The target is a bacterial repeat domain-containing protein from Hyphomicrobium: MMTPSKYFVGGAITLTAQFTGSDGNLADPTTVVLKLKAPHGKLLTYTYGTDANVSKASTGNYEAIVTPDCAGRWFTRWEGTDALGNVLPIEDFIAVQRSRFLHGPDCYWDYL

The starting binder is an antibody Fv, numbered sequentially along each chain: VH: EVQLLESGGGLVQPGGSLRLSCAASGFIENILYMMWVRQAPGKGLEWVSGINVGEGKIVYADSVKGRFTISRDNSKNTLYLQMNSLRAEDTAVYYCAYIYQIPGSNKSSIIWGQGTMVTVSS VL: DIQMTQSPSTLSASVGDRVTITCRASQSIGIWLAWYQQKPGKAPKLLIYKASTLQSGVPSRFSGSGSGTEFTLTISSLQPDDFATYYCQQNWGPPTFGQGTKVEIK

Computed backbone of the complex, before any changes:
Amino acid sequence: MMTPSKYFVGGAITLTAQFTGSDGNLADPTTVVLKLKAPHGKLLTYTYGTDANVSKASTGNYEAIVTPDCAGRWFTRWEGTDALGNVLPIEDFIAVQRSRFLHGPDCYWDYL
Amino acid sequence: EVQLLESGGGLVQPGGSLRLSCAASGFIENILYMMWVRQAPGKGLEWVSGINVGEGKIVYADSVKGRFTISRDNSKNTLYLQMNSLRAEDTAVYYCAYIYQIPGSNKSSIIWGQGTMVTVSS
Amino acid sequence: DIQMTQSPSTLSASVGDRVTITCRASQSIGIWLAWYQQKPGKAPKLLIYKASTLQSGVPSRFSGSGSGTEFTLTISSLQPDDFATYYCQQNWGPPTFGQGTKVEIK
């Protein structure tokens, strides 16, 4: 699988997270959630076990496929909640560019 | 059910000013966009101005740019429209509308006010 | 500005009729097209967004289709509550509305 150097509107993006227990070994949280914050502020939430675009590749290793529909900086946050209720966050961002072939609006107008 | 209510409309002479307000009757979580849309009597809808709540970016329709100022009060989720140098063609019912994210959902919804009438006449 | 042209401007129909309203954009707007219903003295009501997605609570007799520059709102079997004016609106850029289509009782 190629790892693209740039992300474009309409392109499928694979996001990954790795969770470990207190002993440092790979471990599955009780719940796993991915949150995306679009440039215009819309919050998208995807839950492992509920949303088909989120999957477990192996113990402690999770993947999600997302397709941003507008350009800009998208913030990402994975949350793993353990059996004690502790939230284990992993935050990052991706820069999504306009496509020369696929047309989408400025995120400013794409809030419906 | 939350409702929006516009106020501040009325009769004003050309060149005058009015300030419109839009208030929500209750709490609305995660408002994404706030806008004003007007409708002249017997005519269609015309977007006037909007604010992206997250970035605070403001855009105006060309017909009102330089004369109208949109603003909001974050603490009250109240939207304002300051209208200066009013013209007869600004005569319309003015609606506010808020676009918000449905709690617990990836989807958005829109809520409209009832409208307030602005009449610009000698 | 992206100009939106609706056709027809006025439509006379009877309860039970299939009603079709068209909207044409002056440039490609992809699927970023909404349809609104408005009754006299009331605010607009969102029916459809992103060309074909039905808003929650809107009866299934309403449907939308199209992409690019040509769009259609269809009411499969007109009901008494559907006599109103319908507007298309693009949200590819600064919103612009069609001039409206008034659906009247025949």
């Amino acid at each position: 699988m190629m790892t693209p150097s740039k992300y474009f509107v309409g392109g499928a993006i694979t996001l990954t997270a790795q969770f470990t227990g207190s002993d440092g070994n790979l471990a599955d949280p009780t719940t796993v959630v991915l949150k995306l914050k679009a440039p215009h502020g819309k919050l998208l939430t995807y839950t492992y076990g509920t949303d088909a675009n989120v999957s477990k590749a192996s113990t402690g290793n999770y993947e999600a496929i997302v397709t941003p529909d507008c350009a800009g900086r998208w913030f990402t946050r994975w949350e793993g909640t353990d059996a004690l209720g502790n939230v284990l966050p992993i935050e990052d961002f991706i820069a999504v560019q306009r496509s020369r072939f696929l047309h989408g609006p400025d995120c400013y107008w794409d809030y419906l | 059910e939350v409702q929006l209510l516009e106020s501040g409309g009325g009769l004003v002479q050309p060149g005058g000013s009015l300030r419109l307000s839009c208030a929500a009757s209750g709490f609305i979580e995660n408002i994404l966009y706030m806008m004003w849309v007007r409708q002249a009597p017997g005519k269609g809808l015309e977007w006037v101005s909007g604010i992206n709540v997250g970035e605070g970016k403001i855009v105006y329709a060309d017909s009102v740019k330089g004369r109208f100022t949109i603003s909001r009060d974050n603490s009250k989720n109240t939207l304002y429209l300051q209208m200066n140098s009013l013209r007869a063609e600004d005569t319309a019912v003015y609606y506010c509308a808020y676009i918000y994210q449905i709690p617990g959902s990836n989807k958005s919804s829109i809520i409209w006010g009832q409208g307030t009438m602005v009449t610009v006449s000698s | 500005d992206i100009q939106m042209t609706q056709s027809p401007s006025t439509l006379s129909a009877s309860v039970g009729d299939r009603v079709t309203i068209t909207c044409r954009a002056s440039q490609s707007i992809g699927i970023w097209l909404a349809w609104y219903q408005q009754k006299p003295g009331k605010a607009p009501k969102l029916l459809i967004y992103k060309a074909s997605t039905l808003q929650s609570g809107v009866p299934s007799r309403f449907s939308g289709s199209g992409s690019g520059t040509e769009f259609t709102l269809t009411i499969s079997s007109l009901q008494p509550d559907d006599f109103a004016t319908y507007y298309c609106q693009q949200n590819w850029g600064p919103p612009t509305f069609g001039q409206g289509t008034k659906v009247e009782i025949k």

The Fv grips a target strand around K42–T45 and the tail from H103 to L112, which is rich in aromatic residues. Structures and binding effects here are a prediction model's presumably reasonable guesses, not measurements. Binder residues are labelled VH or VL, and unlabelled residues are the target's. Each variant is compared with its parent, the best design so far.

## VH 33 and 52

What happens with VH Y33→K and VH N52→V? Predicted affinity holds steady. The tyrosine lay against Y108 and Y111, whereas lysine hydrogen-bonds to the backbone of C107, Y108 and D110. Valine keeps asparagine's contact with Y108 and adds H40. VL W32 and VL K50 lose D110, so gains and losses may cancel. The parent stays.

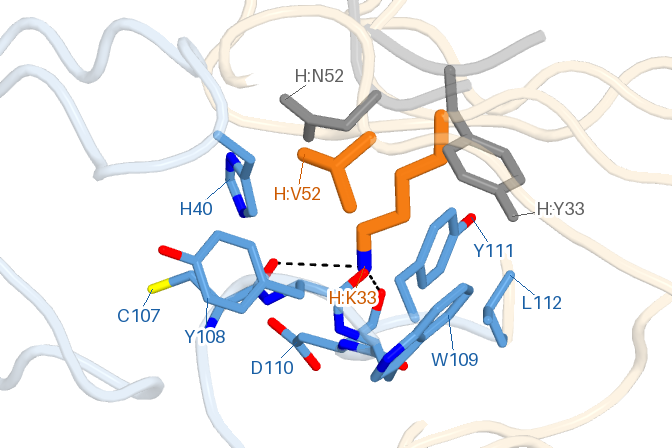
VH Y33→K and VH N52→V near H40, Y108 and Y111, with old side chains gray, new ones orange and target residues blue. Dashes in these pictures mark polar contacts in a single prediction; the discussion ignores those that don't recur across predictions.

## VH 33 and 101

How do VH Y33→I and VH Q101→S fare? Predicted affinity falls sharply, and the model cannot place the Fv reliably. Isoleucine removes the ring beside Y108 and Y111, while serine may be too short for glutamine's hydrogen bond to the L43 backbone. Either could be responsible.

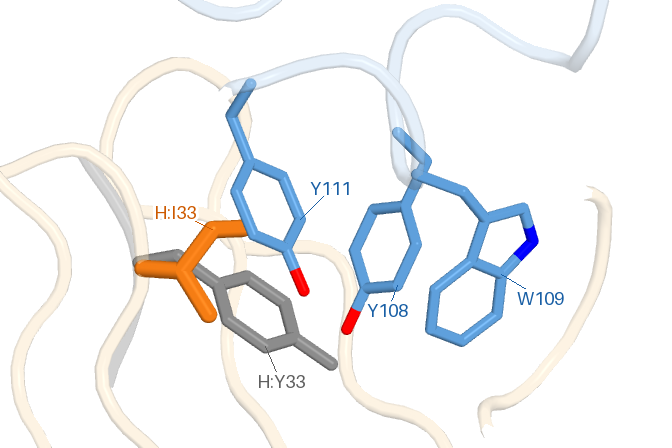
VH Y33→I near Y108 and Y111, laid onto the parent's pose.

## VH 32 and 108

What about VH L32→K with VH S108→F? The modelled interface deteriorates badly, leaving no trustworthy pose. Lysine puts a positive charge where leucine met G41 and K42, a possible repulsion. Phenylalanine is bulky and cannot reproduce serine's side-chain hydrogen bonding near K42 and the Y111 backbone.

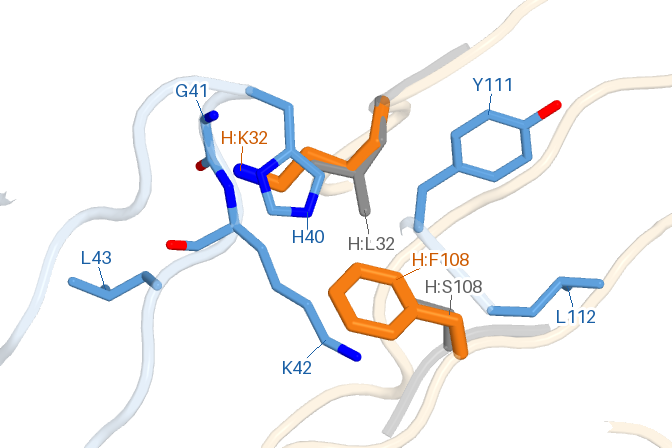
VH L32→K and VH S108→F near K42 and Y111, laid onto the parent's pose.

## VL 93

Does VL G93→N matter? The modelled interface is essentially unchanged. Both residues merely graze W109, so the added amide seems to find no partner. The parent is kept.

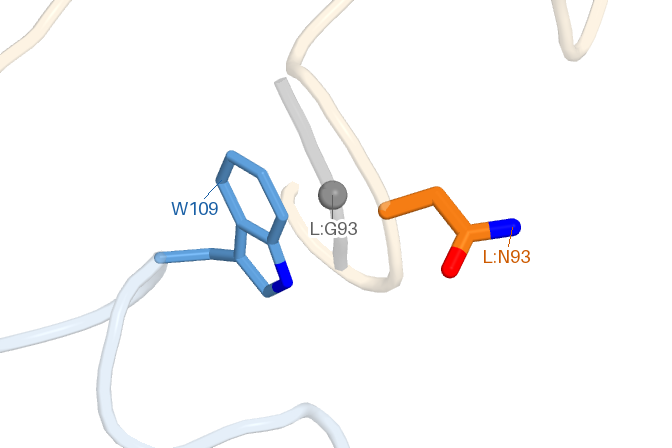
VL G93→N beside W109.

## VH 58

What does VH I58→L do? Predicted affinity stays level. Isoleucine only brushes Y108, and leucine makes no lasting contact, so there appears to be little to lose. The starting design remains the parent.

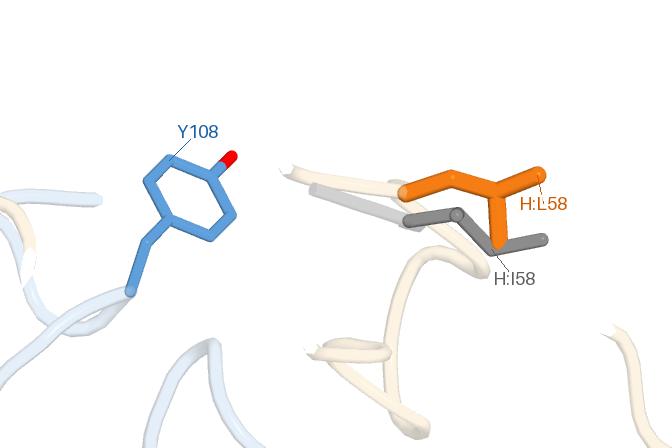
VH I58→L near Y108.

## VH 54

What follows from VH G54→D in CDR-H2? Predicted affinity rises. Glycine had no stable contact, but aspartate forms a salt bridge with K37 and rests against G41. Nearby, VH N52 gains a hydrogen bond to the H40 backbone. Pairing opposite charges probably anchors this loop, and the variant becomes the parent.

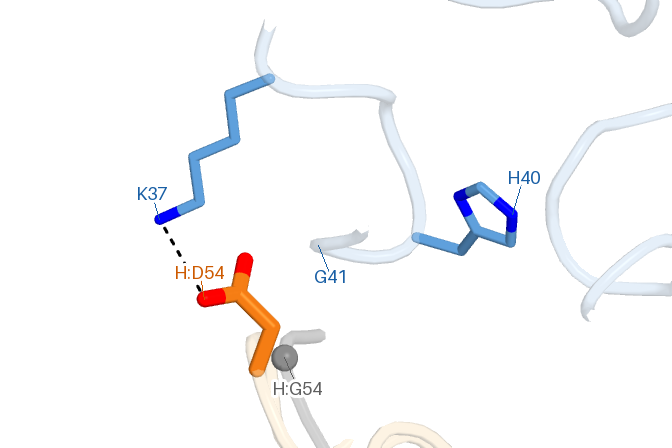
VH G54→D with K37, H40 and G41.

## VH 101 and VL 94

How does VH Q101→L combine with VL P94→Y? Predicted affinity falls steeply, with no dependable pose. Leucine lacks the amide that bonded to the L43 backbone, and tyrosine replaces a compact, rigid ring lying against W109. Their effects cannot be separated.

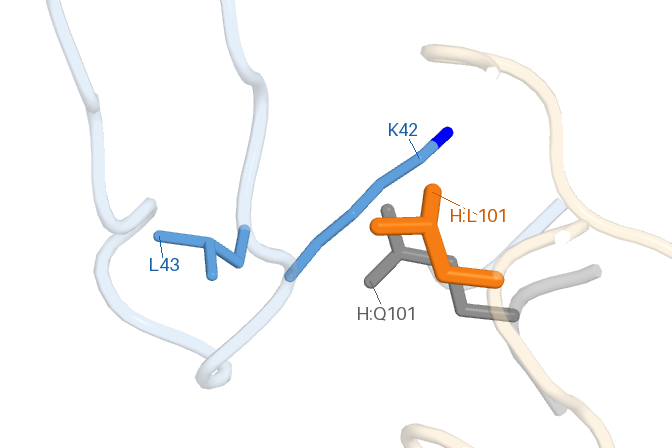
VH Q101→L near K42 and L43.

## VH 58 and VL 92

What comes of VH I58→T with VL W92→N? The modelled interface improves. Tryptophan covered H103, G104 and P105, while the smaller, polar asparagine hydrogen-bonds to R98. VH 58 has no lasting target contact before or after, which suggests VL 92 matters more, though neither replacement is tested alone. Both pass into the new parent.

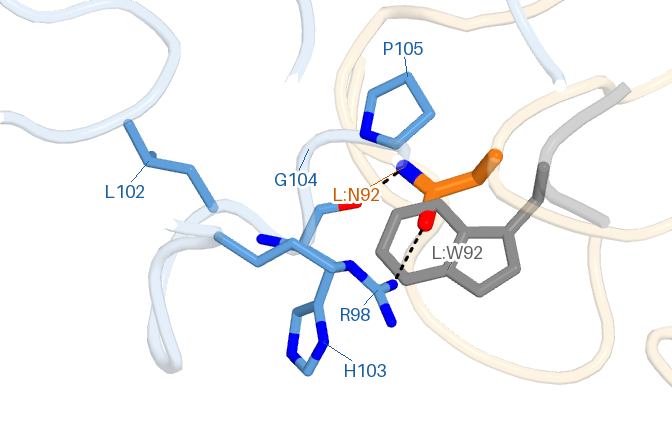
VL W92→N with R98, H103, G104 and P105.

## VH 32

What is the effect of VH L32→Y? Predicted affinity falls. Leucine now sits between K42 and Y111. Tyrosine spreads over H40, G41 and K42 and bonds to the Y111 backbone, but VH N52 loses its hydrogen bonds to H40 and Y111. The larger ring may gain contacts at its neighbour's expense.

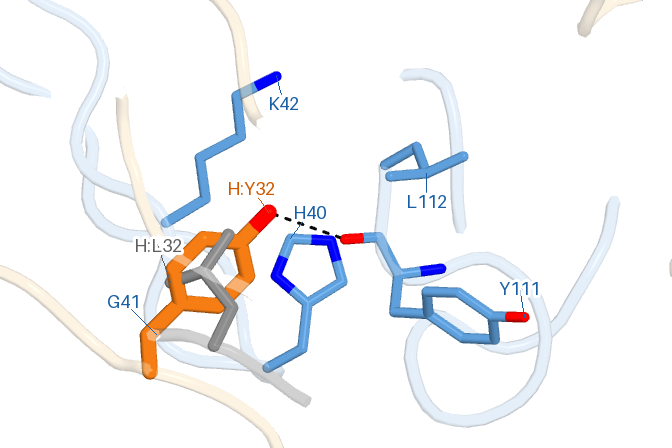
VH L32→Y with H40, G41, K42 and Y111.

## VH 52 and VL 50

Where do VH N52→E and VL K50→N lead? The modelled interface deteriorates greatly. Glutamate still touches Y108 and Y111 but lacks asparagine's hydrogen bonds to H40 and Y111. At VL 50, salt bridges to D69 and D110 disappear, as does a bond to the L112 backbone. Both heavy and light chains lose polar anchors, and either loss could be costly.

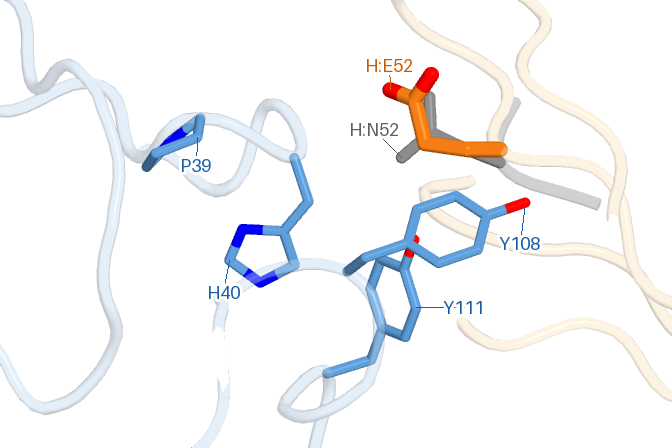
VH N52→E with H40, Y108 and Y111.

## Another look at VH 32

How does the isomeric replacement VH L32→I behave? Predicted affinity falls a long way. Isoleucine meets K42 and Y111 just as leucine did. VL K50 loses its D110 salt bridge, but that also happened harmlessly in the first variant, so the contacts leave this drop unexplained.

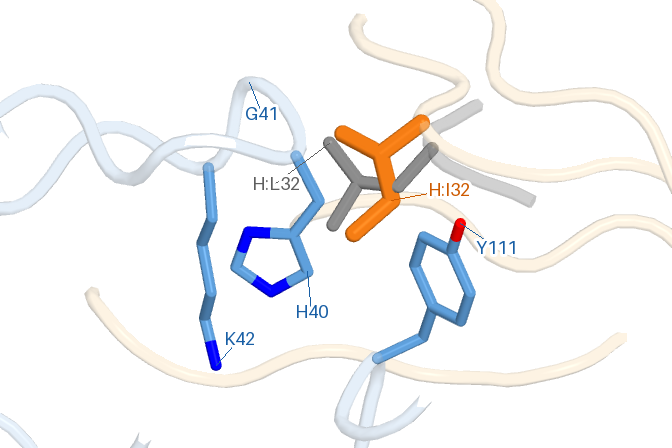
VH L32→I near K42 and Y111.

## VL 28

What does VL S28→G change? The modelled interface is much the same. Serine and glycine both skim H103 at the rim, where a side chain apparently adds little. Serine is retained.

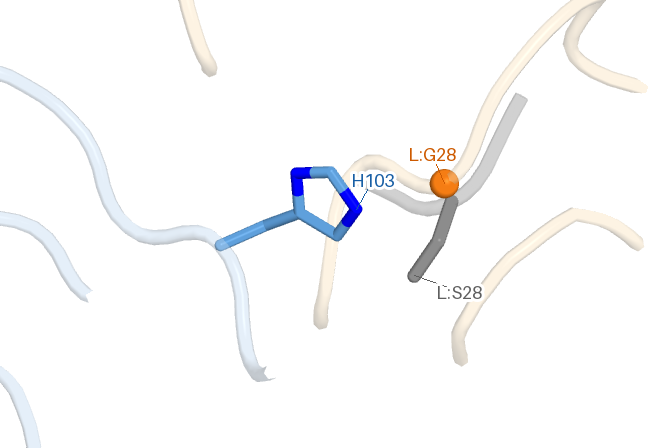
VL S28→G near H103.

## VL 94

What results from VL P94→I alone? Predicted affinity falls heavily. Proline nestles against W109, while isoleucine hardly reaches it, and bonds to H40 and D110 vanish elsewhere. Proline probably both shapes CDR-L3 and offers a good face to the indole, consistent with the earlier tyrosine variant.

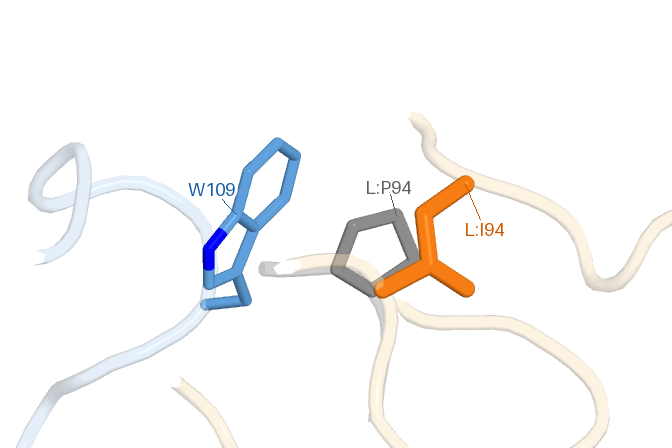
VL P94→I beside W109.

## VL 49

What about the framework replacement VL Y49→S? The modelled interface deteriorates. Tyrosine supports the target's terminal L112, which serine scarcely contacts. That leucine seems to need a broad surface to lie on.

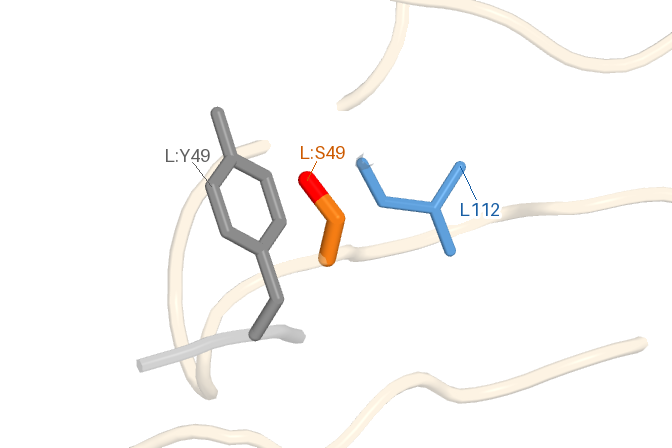
VL Y49→S beside L112.

## VH 33

What happens when VH Y33→F removes a hydroxyl? Predicted affinity falls sharply. The ring still meets Y111, but VH N52 loses its H40 bond and VH I99 loses L112. The hydroxyl has no steady target bond in this parent, so its role may be indirect. A need for a polar tip would also fit the tolerated lysine and poor isoleucine variants.

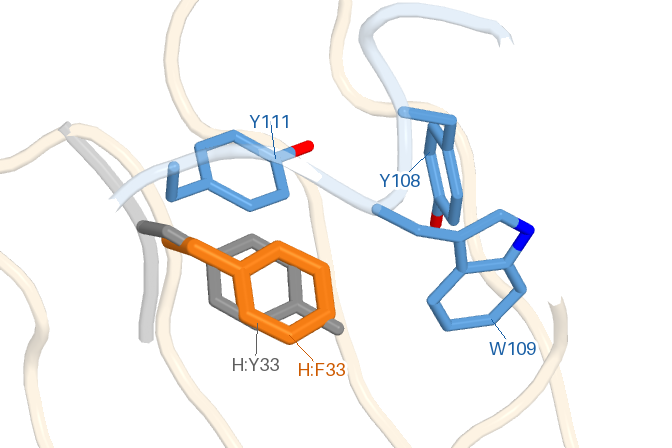
VH Y33→F with Y108, W109 and Y111.

## VH 54 and VL 50

How do VH D54→N and VL K50→R perform together? The modelled interface deteriorates. Neutral asparagine touches H40 and G41 but gives up the K37 salt bridge. Arginine preserves lysine's bonds to D69, D110 and L112, although VL W32 loses V9 and its D110 hydrogen bond. The missing negative charge is the likelier cause, given the earlier gain from aspartate, but arginine may contribute.

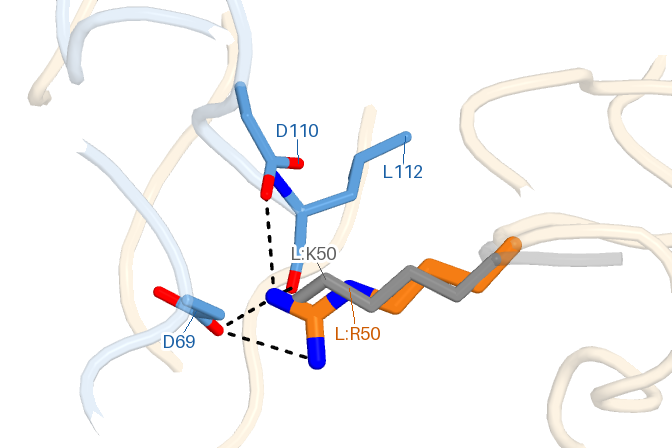
VL K50→R with D69, D110 and L112.

## A new pair at VH 33 and 52

What do VH Y33→M and VH N52→F bring? Predicted affinity falls far below the parent's. Methionine keeps Y111, phenylalanine keeps Y108, and both reach W109. However, asparagine's hydrogen bonds are gone, and VH I99 and VH S108 no longer lie against L112. Unlike the lysine–valine pair, this one leaves no polar side chain at either position, which may explain the difference.

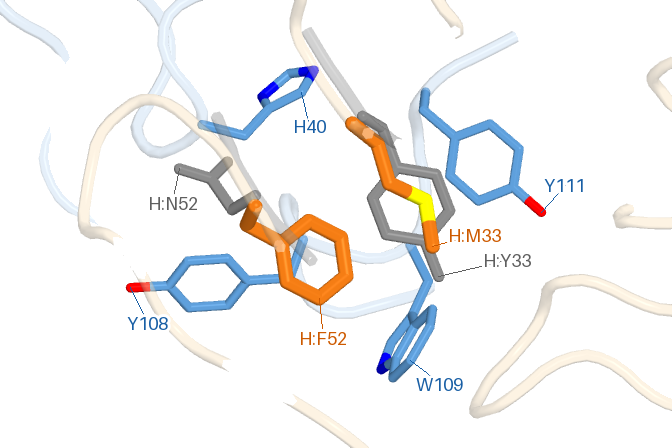
VH Y33→M and VH N52→F with H40, Y108, W109 and Y111.

## VH 55

What is the result of VH E55→W? The modelled interface deteriorates. Glutamate hydrogen-bonds to Y108, whereas tryptophan bonds to the P39 backbone, and VL K50 loses its D110 salt bridge. A flexible acid seems to suit this polar edge better than a large ring.

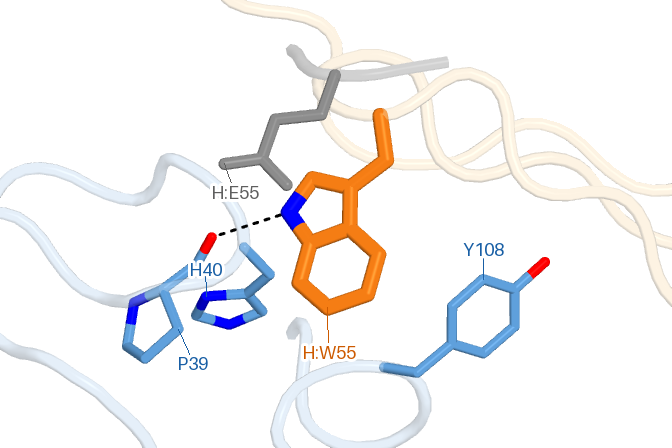
VH E55→W with P39, H40 and Y108.

## What the predictions favor

The best design carries VH G54→D, VH I58→T and VL W92→N: VH: EVQLLESGGGLVQPGGSLRLSCAASGFIENILYMMWVRQAPGKGLEWVSGINVDEGKTVYADSVKGRFTISRDNSKNTLYLQMNSLRAEDTAVYYCAYIYQIPGSNKSSIIWGQGTMVTVSS VL: DIQMTQSPSTLSASVGDRVTITCRASQSIGIWLAWYQQKPGKAPKLLIYKASTLQSGVPSRFSGSGSGTEFTLTISSLQPDDFATYYCQQNNGPPTFGQGTKVEIK

Its predicted affinity is far above that of the start, although its modelled interface is only moderately certain.

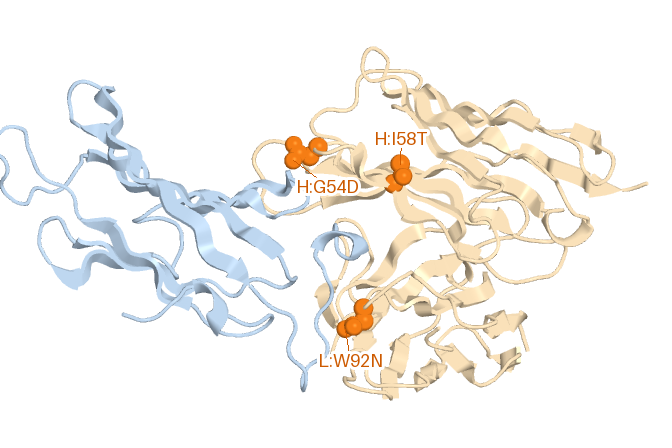
The final complex, with the target pale blue, the binder pale orange and side chains that differ from the start as orange spheres.

The predictions favor complementary charges: aspartate at VH 54 for K37, and a positive residue at VL 50 for D69 and D110. Around these, they favor hydrogen-bonding side chains, with VH N52 for H40 and Y111, VH E55 for Y108, VH Q101 for L43, VH S108 for K42 and VL N92 for R98. Apart from VH 54 and 55, this evidence comes from paired replacements.

The target's tail appears to need closely fitted surfaces: VH L32 and VH Y33 for Y111, VL P94 for W109, and VL Y49 for L112. VL 28, VL 93 and VH 58 tolerate the replacements tried. The predictions argue against trading polar anchors for hydrophobic bulk, shrinking the support under L112, or assuming that leucine to isoleucine and tyrosine to phenylalanine are harmless at the centre of the interface.